Interviewer: What is the target, and where is its site?

Designer: It is a helicase from Pasteurellaceae, possibly just one domain. The site spans several strands and neighbouring loops, facing a 73-residue minibinder. All structures and rankings here come from computation, with no affinity measured.

Interviewer: The target sequence is: MEIIFNELNDDGFIYQYADFYVNDVAYTISFTYAVEGSLDFDEVISRLTRGKHTYTVEFSLSEIFYDDHYQGELYSAPKNYHLTKSKYQNLKEVLFSLIFRHYQRYNPDCYFIVADRLSLQKMYRQMCNSPSEALRNFKAILGLGLNGECFLILTPNYKNYQE

The starting binder is: KIPSRFLSFIFRILKLAFFTAVEKARNDDDDDDDSISEEEAKEIFQKALSKQPQIPPELVEELLNELLEEVFS

Predicted starting complex, target first:
């Protein structure tokens, strides 16, 4: 069954999102268009994303994503993805699939990912080191940012050299 | 009106930019004191903010206070 991403384009704020379930818990993944200059805080990240069609990727519990009044942790990471080992593996597989389907639809050059806690950083590292078959032609760059919390995923559309 | 979902993304990027520049400022200071002043931290925050879409001023103040508390706690 084809996944349909909901898209918003609100005066230059472009993002797509989709709901998914892992072990009966509802999550929402979102892909936010990275406007030019927004990733200039790090020299390596800036160089790799300059002039590239880039989306940032994040997910959260659907109840947090859809709560317009959620302000208690607006500037903090969404908390409490209480993850068992089996839920963790299922979550990784679903995230791989959603990233690949987004790539099929929107064809960006790369994805930028930030782990807002150590458990997510560990999960994203594992995903980068053991990608699904669908993402075998994608390249992962780990260890970006002050504490290795940033990740870049280069899609098959990524072209590193011009002239 | 910026959707609250997009505000969370903007704040995350702003926090990354702020702490990256704070760490760079600490490392570029050649003395043995790795501290930065509150004024330096505010200047770093304003520079990072200038690269983001306009945010309601009350939310900017709240975020700045949270970041300063984290740096100077």
């Amino acid at each position: 069954m084809e996944i349909i991403f909901n898209e918003l384009n609100d005066d230059g704020f472009i993002y797509q999102y989709a709901d998914f379930y892992v072990n009966d818990v509802a999550y929402t993944i979102s892909f936010t268009y990275a406007v030019e200059g927004s990733l200039d805080f790090d020299e390596v990240i800036s160089r790799l994303t300059r002039g590239k069609h880039t989306y940032t990727v994040e997910f959260s519990l659907s109840e947090i994503f859809y709560d317009d009044h959620y302000q208690g942790e607006l500037y903090s990471a969404p908390k409490n993805y209480h993850l068992t080992k089996s839920k963790y593996q299922n979550l990784k597989e679903v995230l791989f699939s959603l990233i690949f389907r987004h790539y099929q639809r929107y064809n960006p050059d790369c994805y930028f990912i930030v782990a807002d806690r150590l458990s997510l950083q560990k999960m994203y590292r594992q995903m980068c080191n053991s990608p699904s078959e669908a993402l075998r032609n994608f390249k992962a760059i780990l260890g970006l940012g002050l504490n290795g919390e940033c990740f870049l995923i280069l899609t098959p559309n990524y072209k590193n050299y011009q002239e | 009106k910026i959707p609250s979902r997009f505000l969370s993304f903007i704040f995350r990027i702003l926090k990354l930019a702020f702490f990256t520049a704070v760490e760079k400022a600490r490392n570029d200071d050649d003395d043995d004191d790795d501290s930065i002043s509150e004024e330096e931290a505010k200047e770093i925050f304003q520079k990072a903010l200038s690269k983001q879409p306009q945010i309601p001023p009350e939310l900017v103040e709240e975020l700045l206070n949270e970041l300063l508390e984290e740096v100077f706690s």

Every replacement is in the binder. What about E to P at position 62?

Designer: E62, in the third helix, rests against target Y75. The candidate ranks about level with the start, which remains the running best. Proline only grazes target L74, suggesting that the glutamate contributes little.

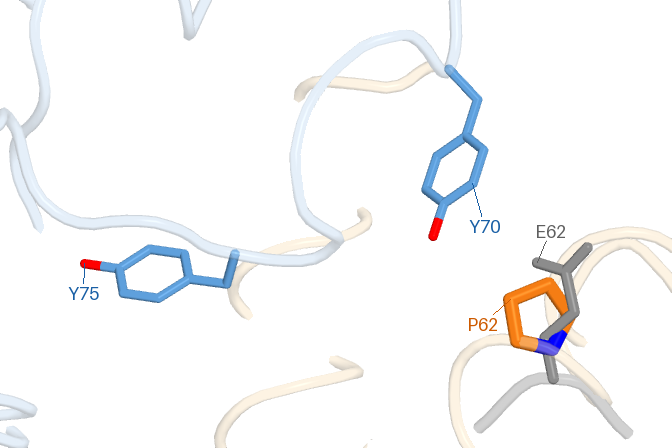
E to P at position 62 near target Y70 and Y75, with the old side chain gray, the new orange and target residues blue. The close-ups each come from a single predicted structure, whose polar contacts are dashed; the text counts only contacts that most of the models share.

Interviewer: And F to S at position 6, in the first helix?

Designer: F6 lies against target F13 and T32. The ranking hardly moves, so F6 stays. Serine meets target Y15, while binder L7 takes up contact with F13, perhaps compensating for the missing ring.

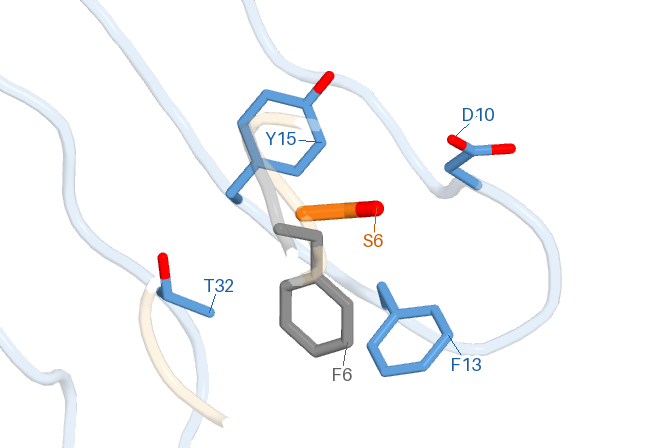
F to S at position 6, with target F13, Y15 and T32.

Interviewer: What about R to F at position 12?

Designer: R12, in the same helix, forms salt bridges with target E58 and D116 and touches V114. This candidate ranks lower and is dropped. It has no reliable pose, but those acids probably need a positive partner.

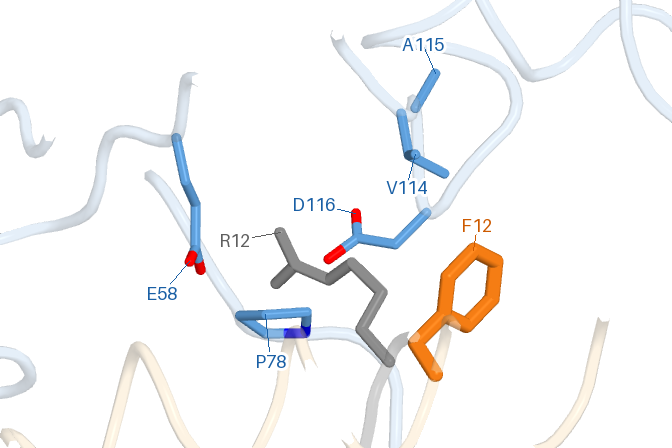
R to F at position 12, with target E58, V114 and D116.

Interviewer: Next door, I to T at position 13?

Designer: I13 brushes target S38, L39 and F112. The replacement is expected to hurt, so isoleucine stays. The pose is uncertain, though a smaller, polar side chain may suit this largely hydrophobic patch less well.

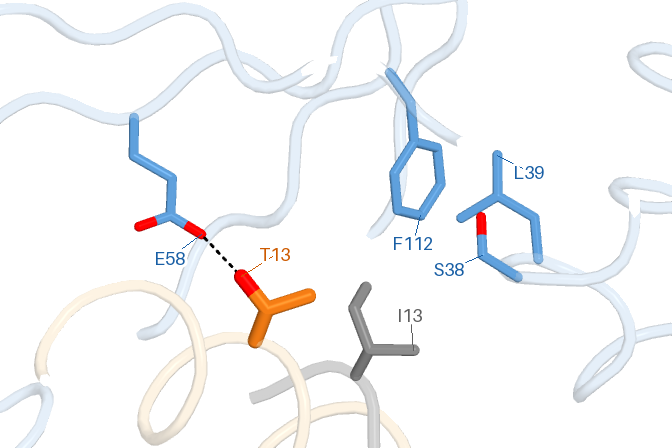
I to T at position 13, with target S38, L39 and F112.

Interviewer: Further along that helix, F to I at position 19?

Designer: F19 makes only glancing contact with target L146. The rank is much the same, and the start is retained. With no dependable pose, the isoleucine's contacts are unknown.

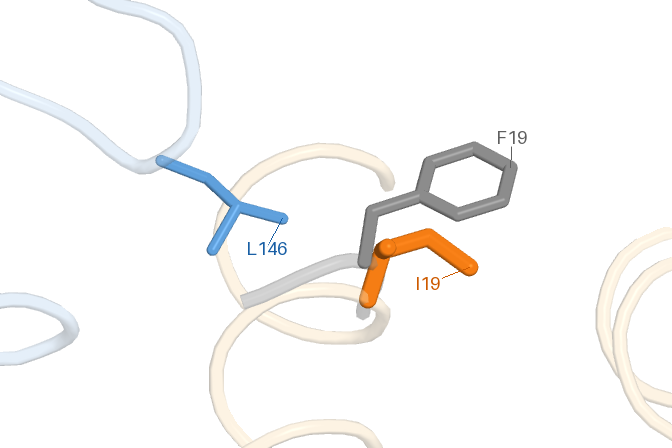
F to I at position 19, with target L146.

Interviewer: How about I to Q at position 10?

Designer: I10, also in the first helix, just reaches target F13. The candidate ranks far higher and becomes the running best. Glutamine only skims target F13 and T32, which hardly explains the gain. Elsewhere, binder S8 gains a hydrogen bond to target E58, F6 meets target L8, and F9 meets target F112, although K15 loses its bond to the target's Y75 backbone. The helix may be settling differently.

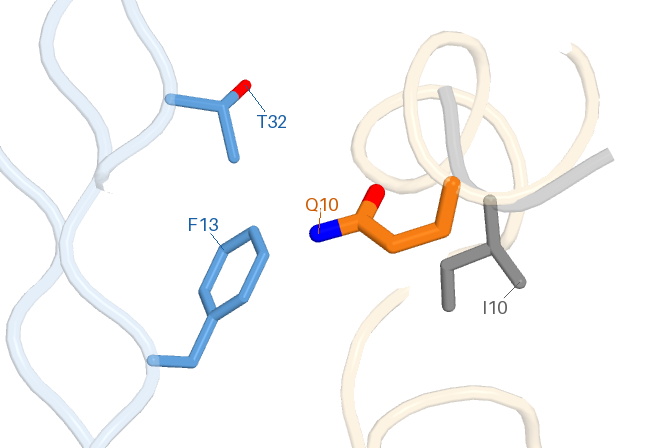
I to Q at position 10, with target F13 and T32.

Interviewer: At the same spot, Q to V at position 10?

Designer: Q10 has those light contacts with target F13 and T32. Valine ranks far lower, without a trustworthy pose, so glutamine stays. Isoleucine and valine are both hydrophobic and branched near the backbone; a polar, more helix-friendly residue may fit better here.

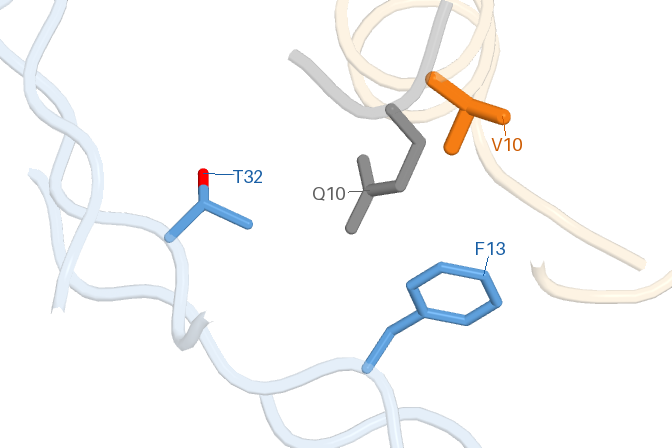
Q to V at position 10, with target F13 and T32.

Interviewer: What of R to V at position 5?

Designer: In the running best, R5 of the first helix forms a salt bridge with target D68. The replacement is expected to hurt badly and is set aside. Valine touches target F65 but cannot pair with an acid, and the bond from binder S8 to target E58 disappears too. The arginine probably helps position this end of the helix.

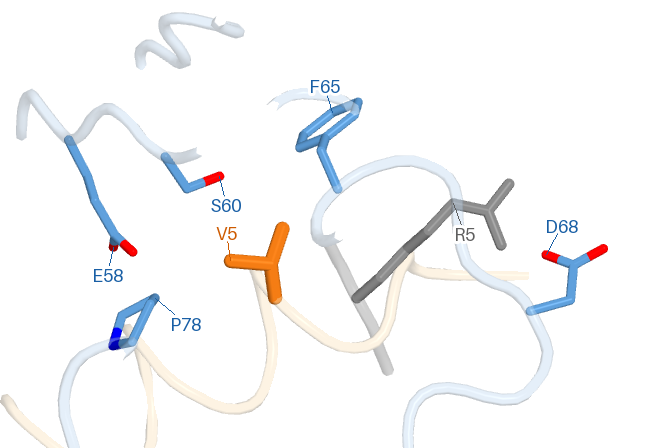
R to V at position 5, with target E58, F65 and D68.

Interviewer: And F to D at position 11?

Designer: F11, in the first helix, sits against target L74 and Y75. The candidate falls far below the running best and is discarded. No pose is convincing, but a small, charged side chain is probably a poor match for that hydrophobic loop surface.

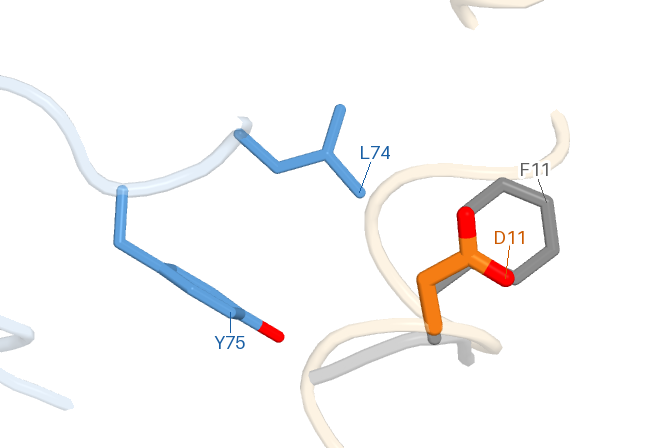
F to D at position 11, with target L74 and Y75.

Interviewer: In the second helix, K to R at position 51?

Designer: K51 lightly touches target G37, S38 and D40. Arginine ranks higher, and this candidate takes over as the running best. R51 lies against target D40 and F41, while binder Q54 gains a hydrogen bond to the target's G12 backbone. The charge is unchanged, so arginine's reach and broad, flat tip are the likely advantage.

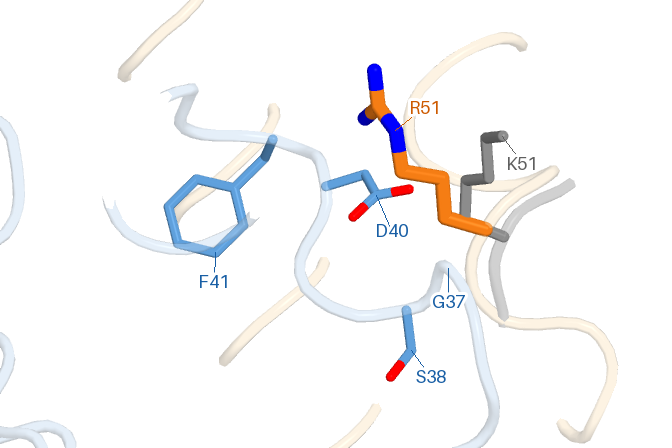
K to R at position 51, with target G37, S38, D40 and F41.

Interviewer: What about F to L at position 11?

Designer: F11 still contacts target L74 and Y75. Leucine is expected to hurt, so it is not kept. It reaches the same residues, which suggests that hydrophobicity alone falls short and the larger aromatic ring fits better.

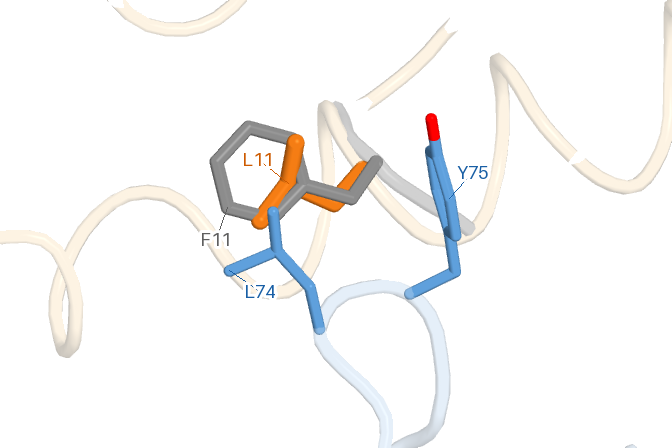
F to L at position 11, with target L74 and Y75.

Interviewer: And F to A at position 9?

Designer: F9, in the first helix, presses against target L39, T56 and F112. The candidate ranks higher and is the new running best. Alanine touches target T32 and T56, and its backbone hydrogen-bonds to target E58. Binder R12 adds contact with E58 but loses a bond to the target's V114 backbone. Less bulk may let the helix sit closer to the strands.

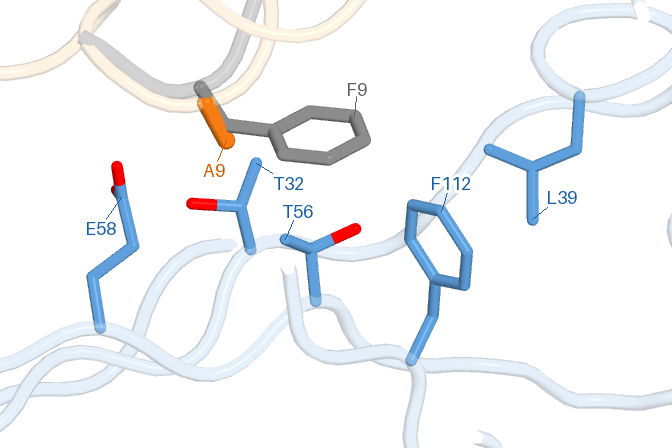
F to A at position 9, with target T32, L39, T56, E58 and F112.

Interviewer: How does E to Y at position 62 fare?

Designer: E62 now only grazes target Y70. The ranking is essentially unchanged, and glutamate stays. Tyrosine does settle against target L74, but given the similar result with proline, this position appears tolerant.

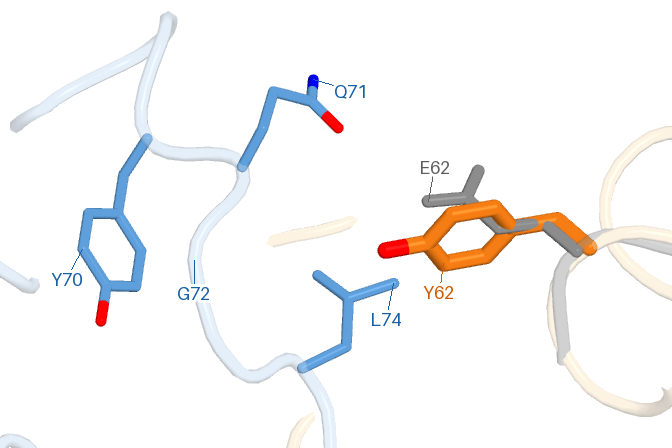
E to Y at position 62, with target Y70 and L74.

Interviewer: What about R to V at position 51?

Designer: R51 rests on target D40 and F41. With valine the candidate ranks lower, so arginine remains. Valine meets target S38 instead, and binder Q54 loses its bond to target G12. A short, neutral side chain apparently cannot cover this loop as arginine does.

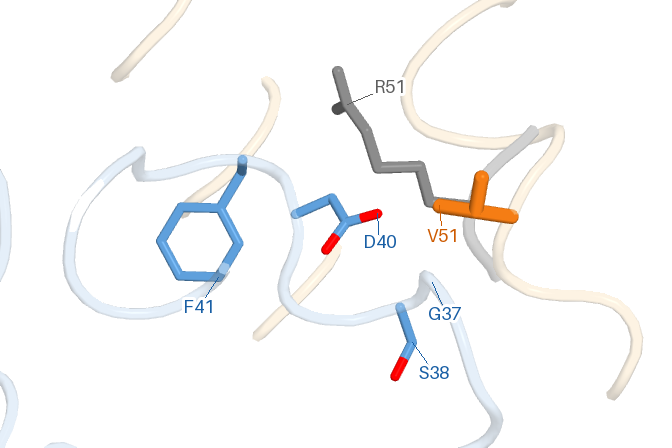
R to V at position 51, with target S38, D40 and F41.

Interviewer: In the following loop, Q to H at position 54?

Designer: Q54 hydrogen-bonds to the target's G12 backbone and touches F13. The two designs rank about equally, leaving the running best in place. Histidine contacts both residues and bonds to the F13 backbone instead, plausibly an even trade.

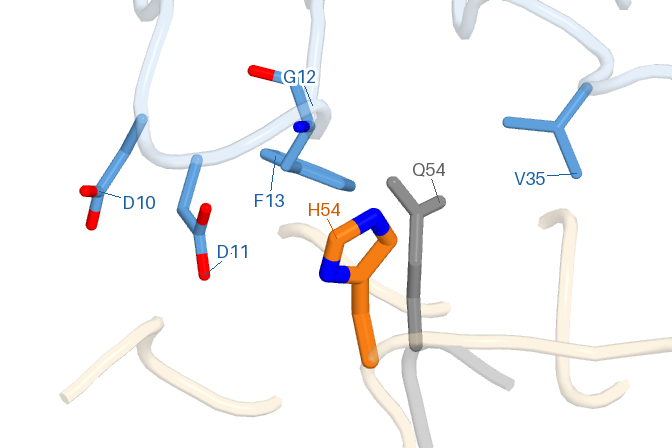
Q to H at position 54, with target G12 and F13.

Interviewer: And F to D at position 11, now with A9 and R51 present?

Designer: F11 remains against target L74 and Y75. This candidate ranks far lower and is not carried forward. Aspartate keeps contact with L74 only. The salt bridge from binder R5 to target D68 also goes, as do the hydrogen bonds from binder A9 and Q54, so the ring may steady the wider interface.

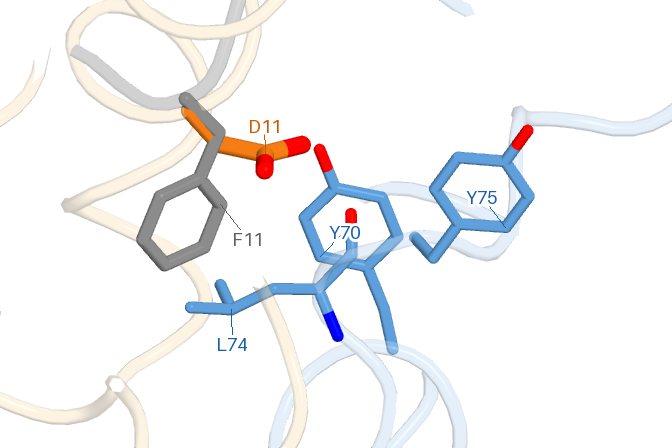
F to D at position 11, with target Y70, L74 and Y75.

Interviewer: Which design is best overall?

Designer: The one combining F to A at position 9, I to Q at position 10 and K to R at position 51. It ranks far higher than the start, and its predicted interface is confident.

Its sequence is: KIPSRFLSAQFRILKLAFFTAVEKARNDDDDDDDSISEEEAKEIFQKALSRQPQIPPELVEELLNELLEEVFS

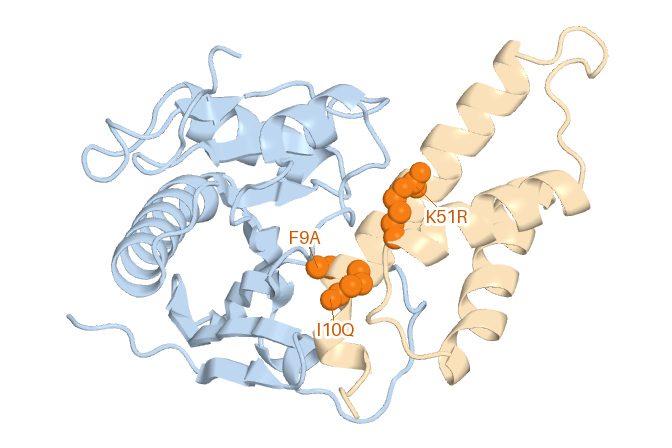
The whole final complex, with the target pale blue, the binder pale orange and side chains that differ from the start as orange spheres.

Interviewer: So what does this target want from a binder?

Designer: The predictions favor an interface carried mainly by the first helix. They favor arginines at 5 and 12, facing target D68 and the E58 and D116 pair; an aromatic ring at 11 against target L74 and Y75; and a hydrophobic side chain at 13 against target L39, F41 and F112. They also prefer small alanine at 9, glutamine at 10 and, in the second helix, arginine at 51 beside target D40 and F41. Binder positions 6, 19, 54 and 62 tolerate the replacements tried, though the pose with isoleucine at 19 is uncertain.

The changes predicted to be worth avoiding are hydrophobic replacements for those arginines, a bulky ring at 9, branched hydrophobic residues at 10, threonine at 13, and leucine or especially aspartate at 11.